# Side-chain changes in a minibinder for an archaeal SCP2 domain-containing protein

The target is an SCP2 domain-containing protein from Archaea.

Target sequence: MPVKSFDFSKMDGRRLTKVAERYPNLRVDHNSSVTLISETGEREASVDFRFTANYRAAEAVIGLIQIEGTLVWEGDAKALVRDWSSKGQMPVDAANEIHTVIMTNCIPEAVILAKELRLPPPIPIPQVNIQQPGKPPKGRSPEVA

Starting minibinder: GYHYKAALKYTKKTSTLQLSILYSEDDDAEFEEFEDDEDDYYGYFEGEDVYKLLFFLFFNIFN

Predicted starting complex, target first:
């Protein structure tokens, strides 16, 4: 794995409206942003990130989640830092990798924070649909025992 | 019945990936979108495809 470590430095959540049973036209926007990239070794770069989840119901903002931290990326650190310094951008392959790691680490924390704040889940809950693939045996044999 | 819609957008200029989830009932709520007129990337997902997207994101935590 080219991401060698991942550390949170800030977790902030706020519910801005009173708890409701239903939220009309709920929209949750999850944003993963890279805010700084620094070379920390020949093959290492430190990447600072900010993740947010913004909750809107109809036209009202009802909640905000913000998570910040730092990850360590292994790879061609000089090339990554060069692109960042000159363009404020990352090569697409690194961007895919880095943002995937940010999302996979931050979305579960956002689920936890949303629960604590009584906000709706920030991602859909799968619907369970249990089907009987086979019939249980019809009754058991009536035996002495 | 309830439908989930998702949009994935990557903006290169700001190095920002956005995942948007819409929880709609029978409403025709849609994402406001800009067509790809820059180096931005877009994806839109409905119904079962929303869960496939989420599974893809979490599947990578075991790699």

All structures and changes in binding described here are computational predictions, not experimental observations.

## 1. L17F

The starting design is the first template, against which variants are compared. Its Leu17, in the second strand, pairs backbones with target Ser32 and lies against target His99 and Met103.

With phenylalanine, predicted affinity holds level, and leucine stays. The ring keeps the same partners; binder Leu19 gains contact with target Met103, while binder Ser15 loses its backbone pairing with target Val34. The site seems to accept either hydrophobic side chain.

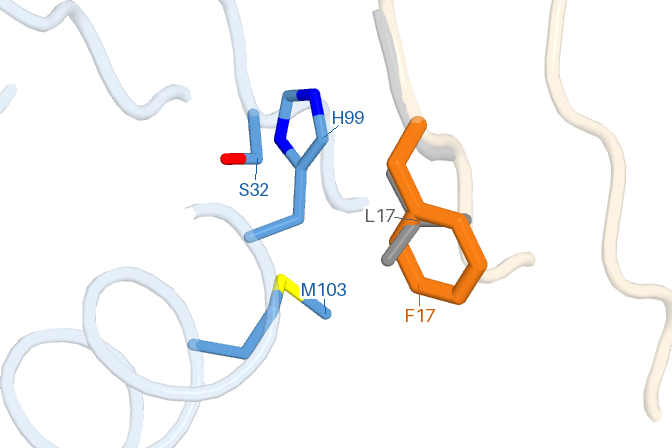
L17F beside target Ser32, His99 and Met103, with the old side chain in gray, the new in orange and target residues in blue. In every panel, a dashed line is a polar contact in that particular model; a bond that most other predictions lack is treated as absent in the text.

## 2. Q18N

Binder Gln18, next along the strand, touches target Asn31 and hydrogen-bonds to it.

The modelled interaction is about as strong with asparagine, so the template stands. The shorter amide bonds to the backbone of target His30 instead, and binder Ile21 reaches target Ile123. One polar contact apparently substitutes for another.

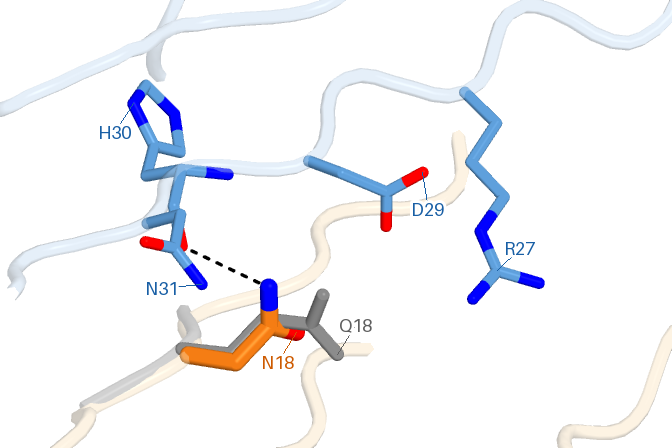
Q18N with target Arg27, Asp29, His30 and Asn31.

## 3. Y4I and D36E

Binder Tyr4, in the first strand, rests on target Pro124; Asp36, in a binder loop, has no lasting target contact.

The pair is predicted to improve binding, and both mutations enter the template. Ile4 still meets Pro124, Glu36 remains unengaged, and binder Leu57 now touches target Thr104. A compact, branched side chain may suit this strand, but neither mutation is tested alone, so the credit cannot be assigned.

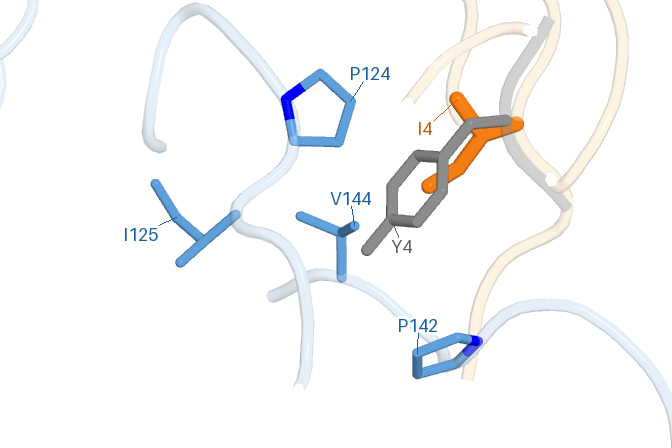
Y4I with target Pro124, Ile125, Pro142 and Val144.

## 4. I61A

Ile61, in the binder's C-terminal loop, contacts target Thr104.

Trimming it to alanine leaves predicted affinity much the same, and isoleucine is retained. Ala61 still reaches Thr104, while binder Phe58 trades target Ile123 for Thr104. Bulk at position 61 appears dispensable.

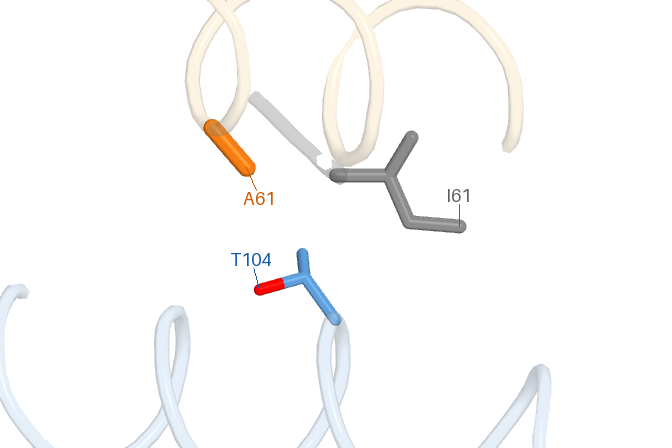
I61A near target Thr104, with the old binder superimposed on the new pose.

## 5. I4V and E32D

In the template, Ile4 touches target Pro124, and loop residue Glu32 forms a salt bridge with target Arg27. Each mutation removes one carbon.

The variant comes out even in the prediction and is set aside. Val4 keeps the proline contact, whereas Asp32 only grazes Arg27. Unless the two changes offset each other, the salt bridge contributes little.

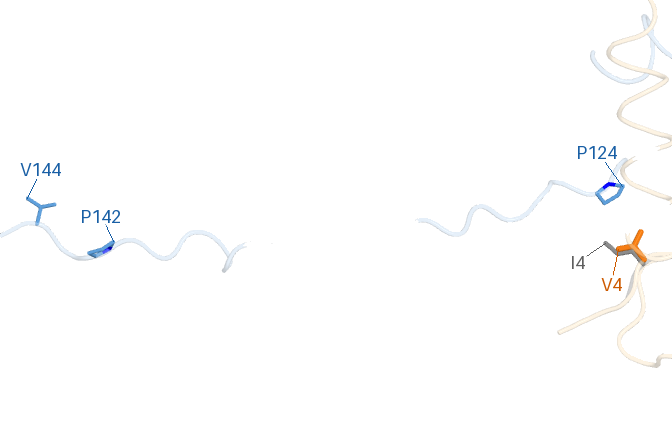
I4V with target Pro124, Pro142 and Val144.

## 6. Y23W

Tyr23, in the binder's second strand, pairs backbones with target Leu26. Its side chain lies against target Leu26 and Pro124 and hydrogen-bonds to the target backbone at Pro121 and Ile123.

Predicted affinity rises, and Trp23 joins the template. The side-chain hydrogen bonds disappear, but the strand pairing survives, and the indole covers target Leu26, Val28, Pro122, Ile123 and Pro124. Binder Ile21 also gains contact with Ile123. This nonpolar patch probably rewards a broad ring more than a hydroxyl group.

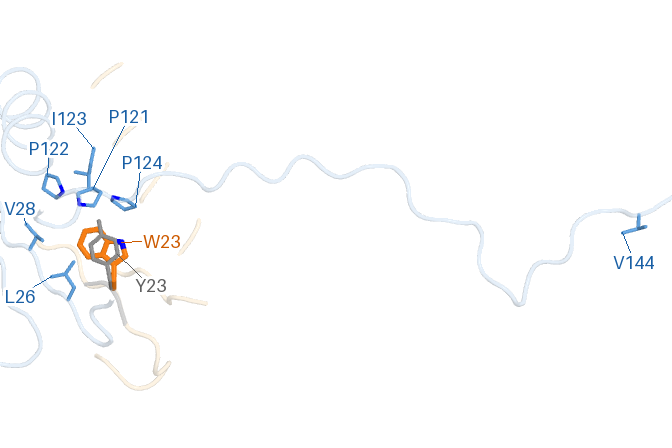
Y23W among target Leu26, Val28 and Pro121 through Pro124.

## 7. F55Y

Phe55 sits in the binder's helix without a persistent target contact.

Adding a hydroxyl makes no appreciable difference to predicted binding, and the template is unchanged. Tyr55 finds no partner either, which likely explains the tolerance.

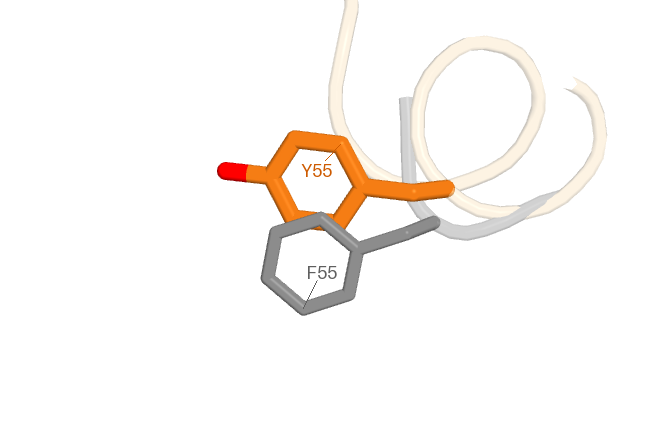
F55Y, with no target residue near enough to show.

## 8. V50W

Val50, also in the binder's helix, touches target Pro124.

The modelled interaction gets weaker, so valine stays. Trp50 spreads across target Pro124, Ile125 and Pro126, and binder Tyr41 meets target Val92. However, binder Tyr51 loses Pro124, and binder Phe58 loses target Ile107 and Pro108. The large ring may win its contacts by unseating the rest of the helix.

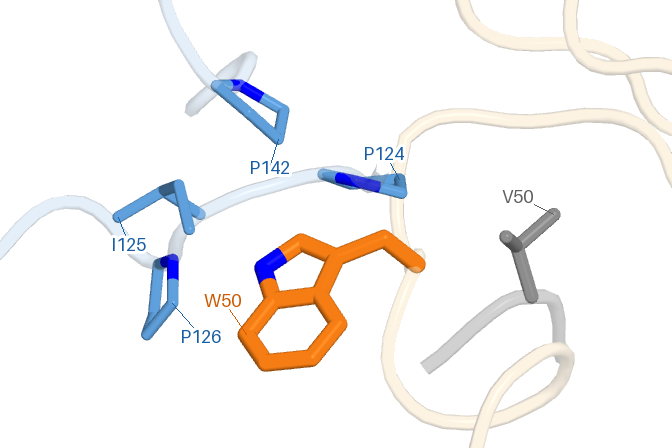
V50W with target Pro124, Ile125, Pro126 and Pro142.

## 9. E25R

Binder loop residue Glu25 makes a salt bridge with target Arg22. It also touches target Pro24 and shares a backbone hydrogen bond with it.

Reversing the charge is predicted to be roughly neutral, and glutamate remains. Arg25 loses those contacts and puts a positive charge near Arg22, while binder Ser24 gains a hydrogen bond to target Asn25. That bond may compensate, or water may screen the charges.

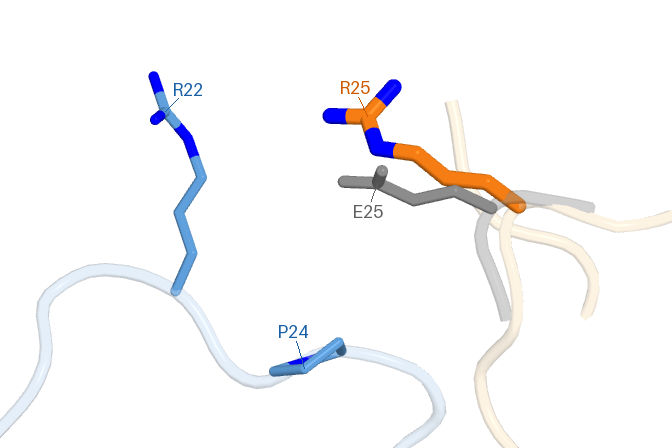
E25R beside target Arg22 and Pro24.

## 10. E32V

This mutation replaces binder Glu32, the salt-bridge partner of target Arg27, with a small nonpolar residue.

Predicted affinity scarcely moves, and the template keeps Glu32. Valine makes no stable target contact. Together with the aspartate variant, this suggests that the bridge is optional.

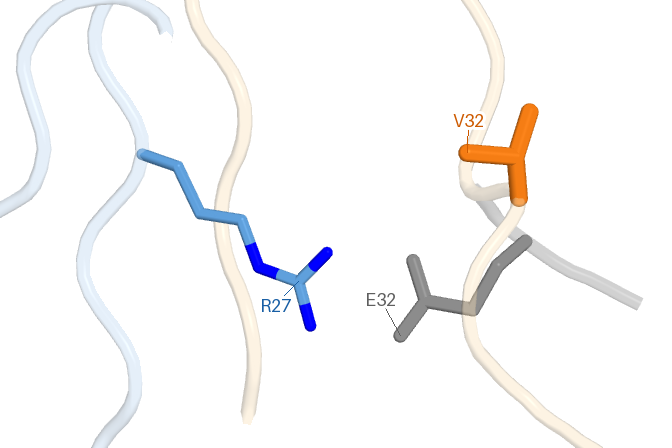
E32V with target Arg27.

## 11. Q18N and Y41K

In the current template, Gln18 lies against target Asn31, and Tyr41, in the third strand, has no consistent target contact.

The prediction puts this variant level with the template, and neither mutation is kept. Asn18 again bonds to the backbone of target His30, Lys41 finds no partner, and binder Thr16 touches target Ser33 without its former hydrogen bond. These polar contacts seem exchangeable.

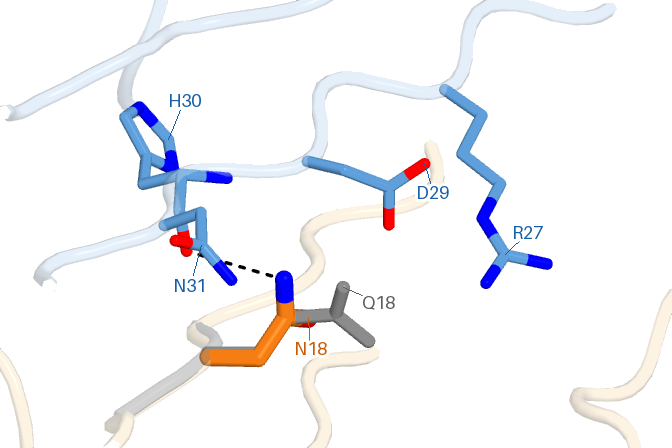
Q18N from the double variant, with target Arg27, Asp29, His30 and Asn31.

## 12. L19K

Leu19, midway along the binder's second strand, pairs backbones with target His30 and rests against that residue.

Predicted affinity falls sharply, and leucine is retained. The variant cannot be placed reliably on the target, so its contacts are unknown. Leu19 lies near target Met103 and Ile107, and a plausible inference is that burying a charge in these hydrophobic surroundings is too costly.

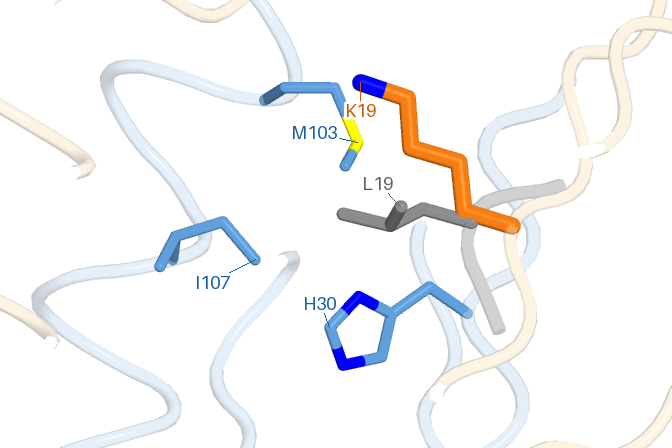
L19K with target His30, Met103 and Ile107.

## 13. K9L

Lys9, in the binder's first strand, makes no sustained contact with the target.

The leucine variant comes out ahead in the prediction and becomes the template. Leu9 has no target partner either; elsewhere, binder Leu57 gains target Met103 and binder Ile61 loses target Thr104. The contacts do not clearly explain the gain, which may arise indirectly through the binder's own fold.

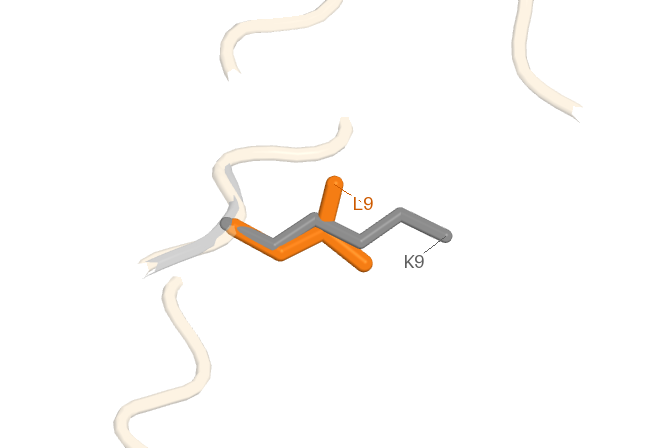
K9L, with no target residue close enough to appear.

## 14. N60G

Asn60, in the loop after the binder's helix, lacks a regular target partner.

With glycine, the modelled interaction is essentially unchanged, and asparagine stays. Gly60 is equally unengaged, suggesting that the interface does not rely on this side chain.

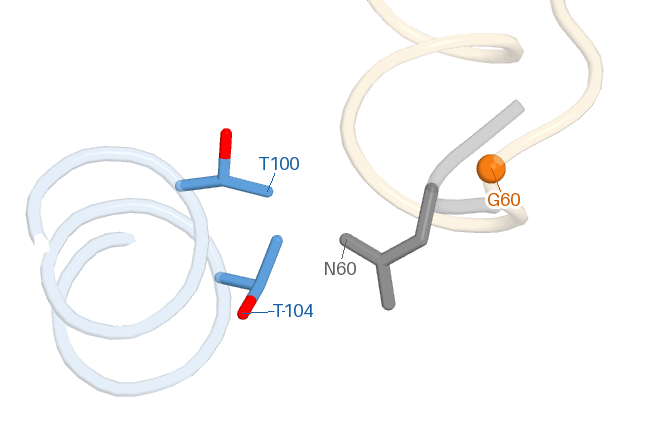
N60G with target Thr100 and Thr104.

## 15. F31Y

Binder loop residue Phe31 leans on target Arg27.

Tyrosine is predicted to impair binding and is not adopted. Tyr31 no longer holds Arg27, binder Glu25 loses its contacts with target Pro24, and binder Tyr2 loses a hydrogen bond to the backbone of target Tyr23. Binder Ile61 regains target Thr104. The hydroxyl may shift the loop and loosen this end of the interface.

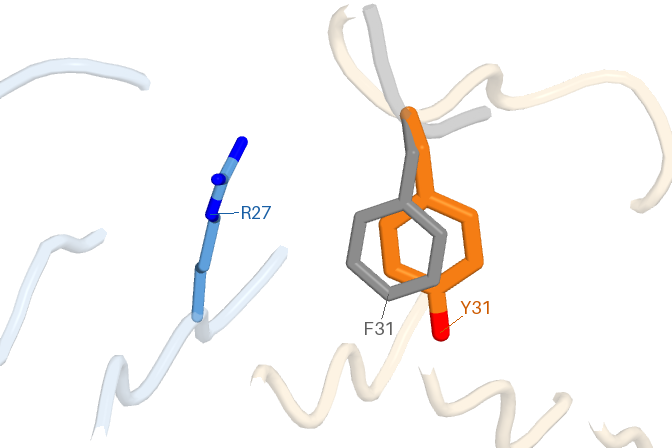
F31Y with target Arg27.

## 16. S20M and W23L

Both positions lie in the binder's second strand. Ser20 hydrogen-bonds to target Asp29, and Trp23 covers target Leu26, Val28 and Pro122 through Pro124.

This variant comes out behind in the prediction, leaving the template in place. Met20 touches Asp29 without the hydrogen bond, and Leu23 keeps only its backbone pairing and packing with Leu26. Among other shifts, binder Leu57 and Phe58 lose target Met103 and Thr104, respectively. Uncovering the nonpolar patch is a likely cost, though the two mutations cannot be separated.

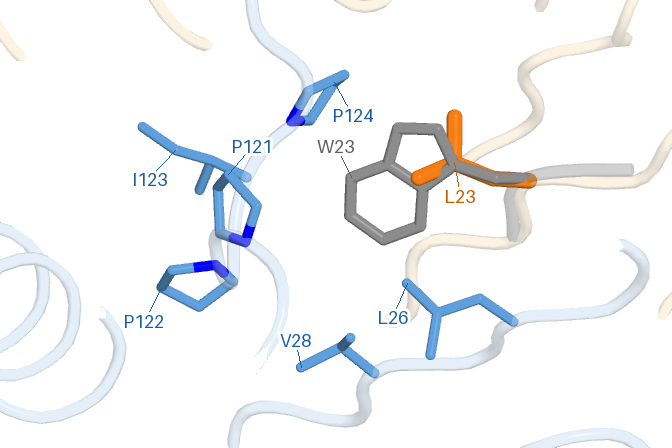
W23L among target Leu26, Val28 and Pro121 through Pro124.

## What this target wants from a binder

The best design carries Y4I, K9L, Y23W and D36E. Its predicted binding is far better than that of the starting design, and its interface is modelled with confidence.

Final minibinder: GYHIKAALLYTKKTSTLQLSILWSEDDDAEFEEFEEDEDDYYGYFEGEDVYKLLFFLFFNIFN

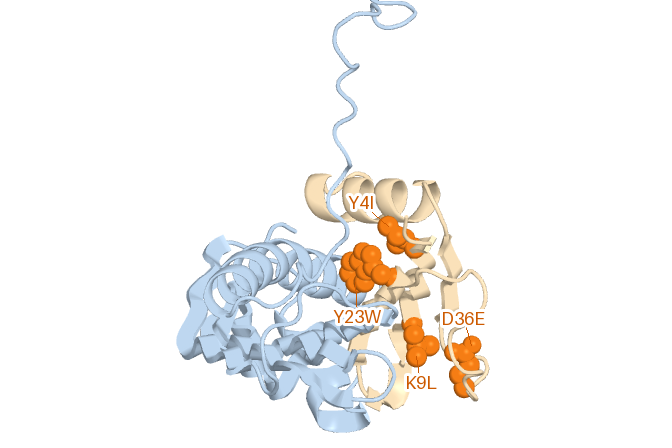
The final complex, with the target in pale blue, the binder in pale orange and the mutated side chains as orange spheres.

The predictions favor a binder strand whose residues 17, 19, 21 and 23 pair with the backbone of target Ser32, His30, Val28 and Leu26. Their side chains are best kept hydrophobic: leucine or phenylalanine at 17, leucine at 19, isoleucine at 21 (never varied), and tryptophan at 23 to span the proline-rich patch.

Around that strand, binder Ile4, Tyr51 and Leu54 gather on target Pro124, while binder Leu57 and Phe58 cover the target helix from Thr100 to Pro108. The predictions also favor phenylalanine at binder position 31, against target Arg27, and leucine at 9, although it makes no direct contact.

The changes to avoid are lysine at binder position 19, tryptophan's bulk at 50, a ring hydroxyl at 31 and, probably, a smaller side chain at 23. The salt bridges from binder Glu25 and Glu32 can each be lost at little predicted cost, so well-fitted nonpolar surface appears to matter more here than charge pairing.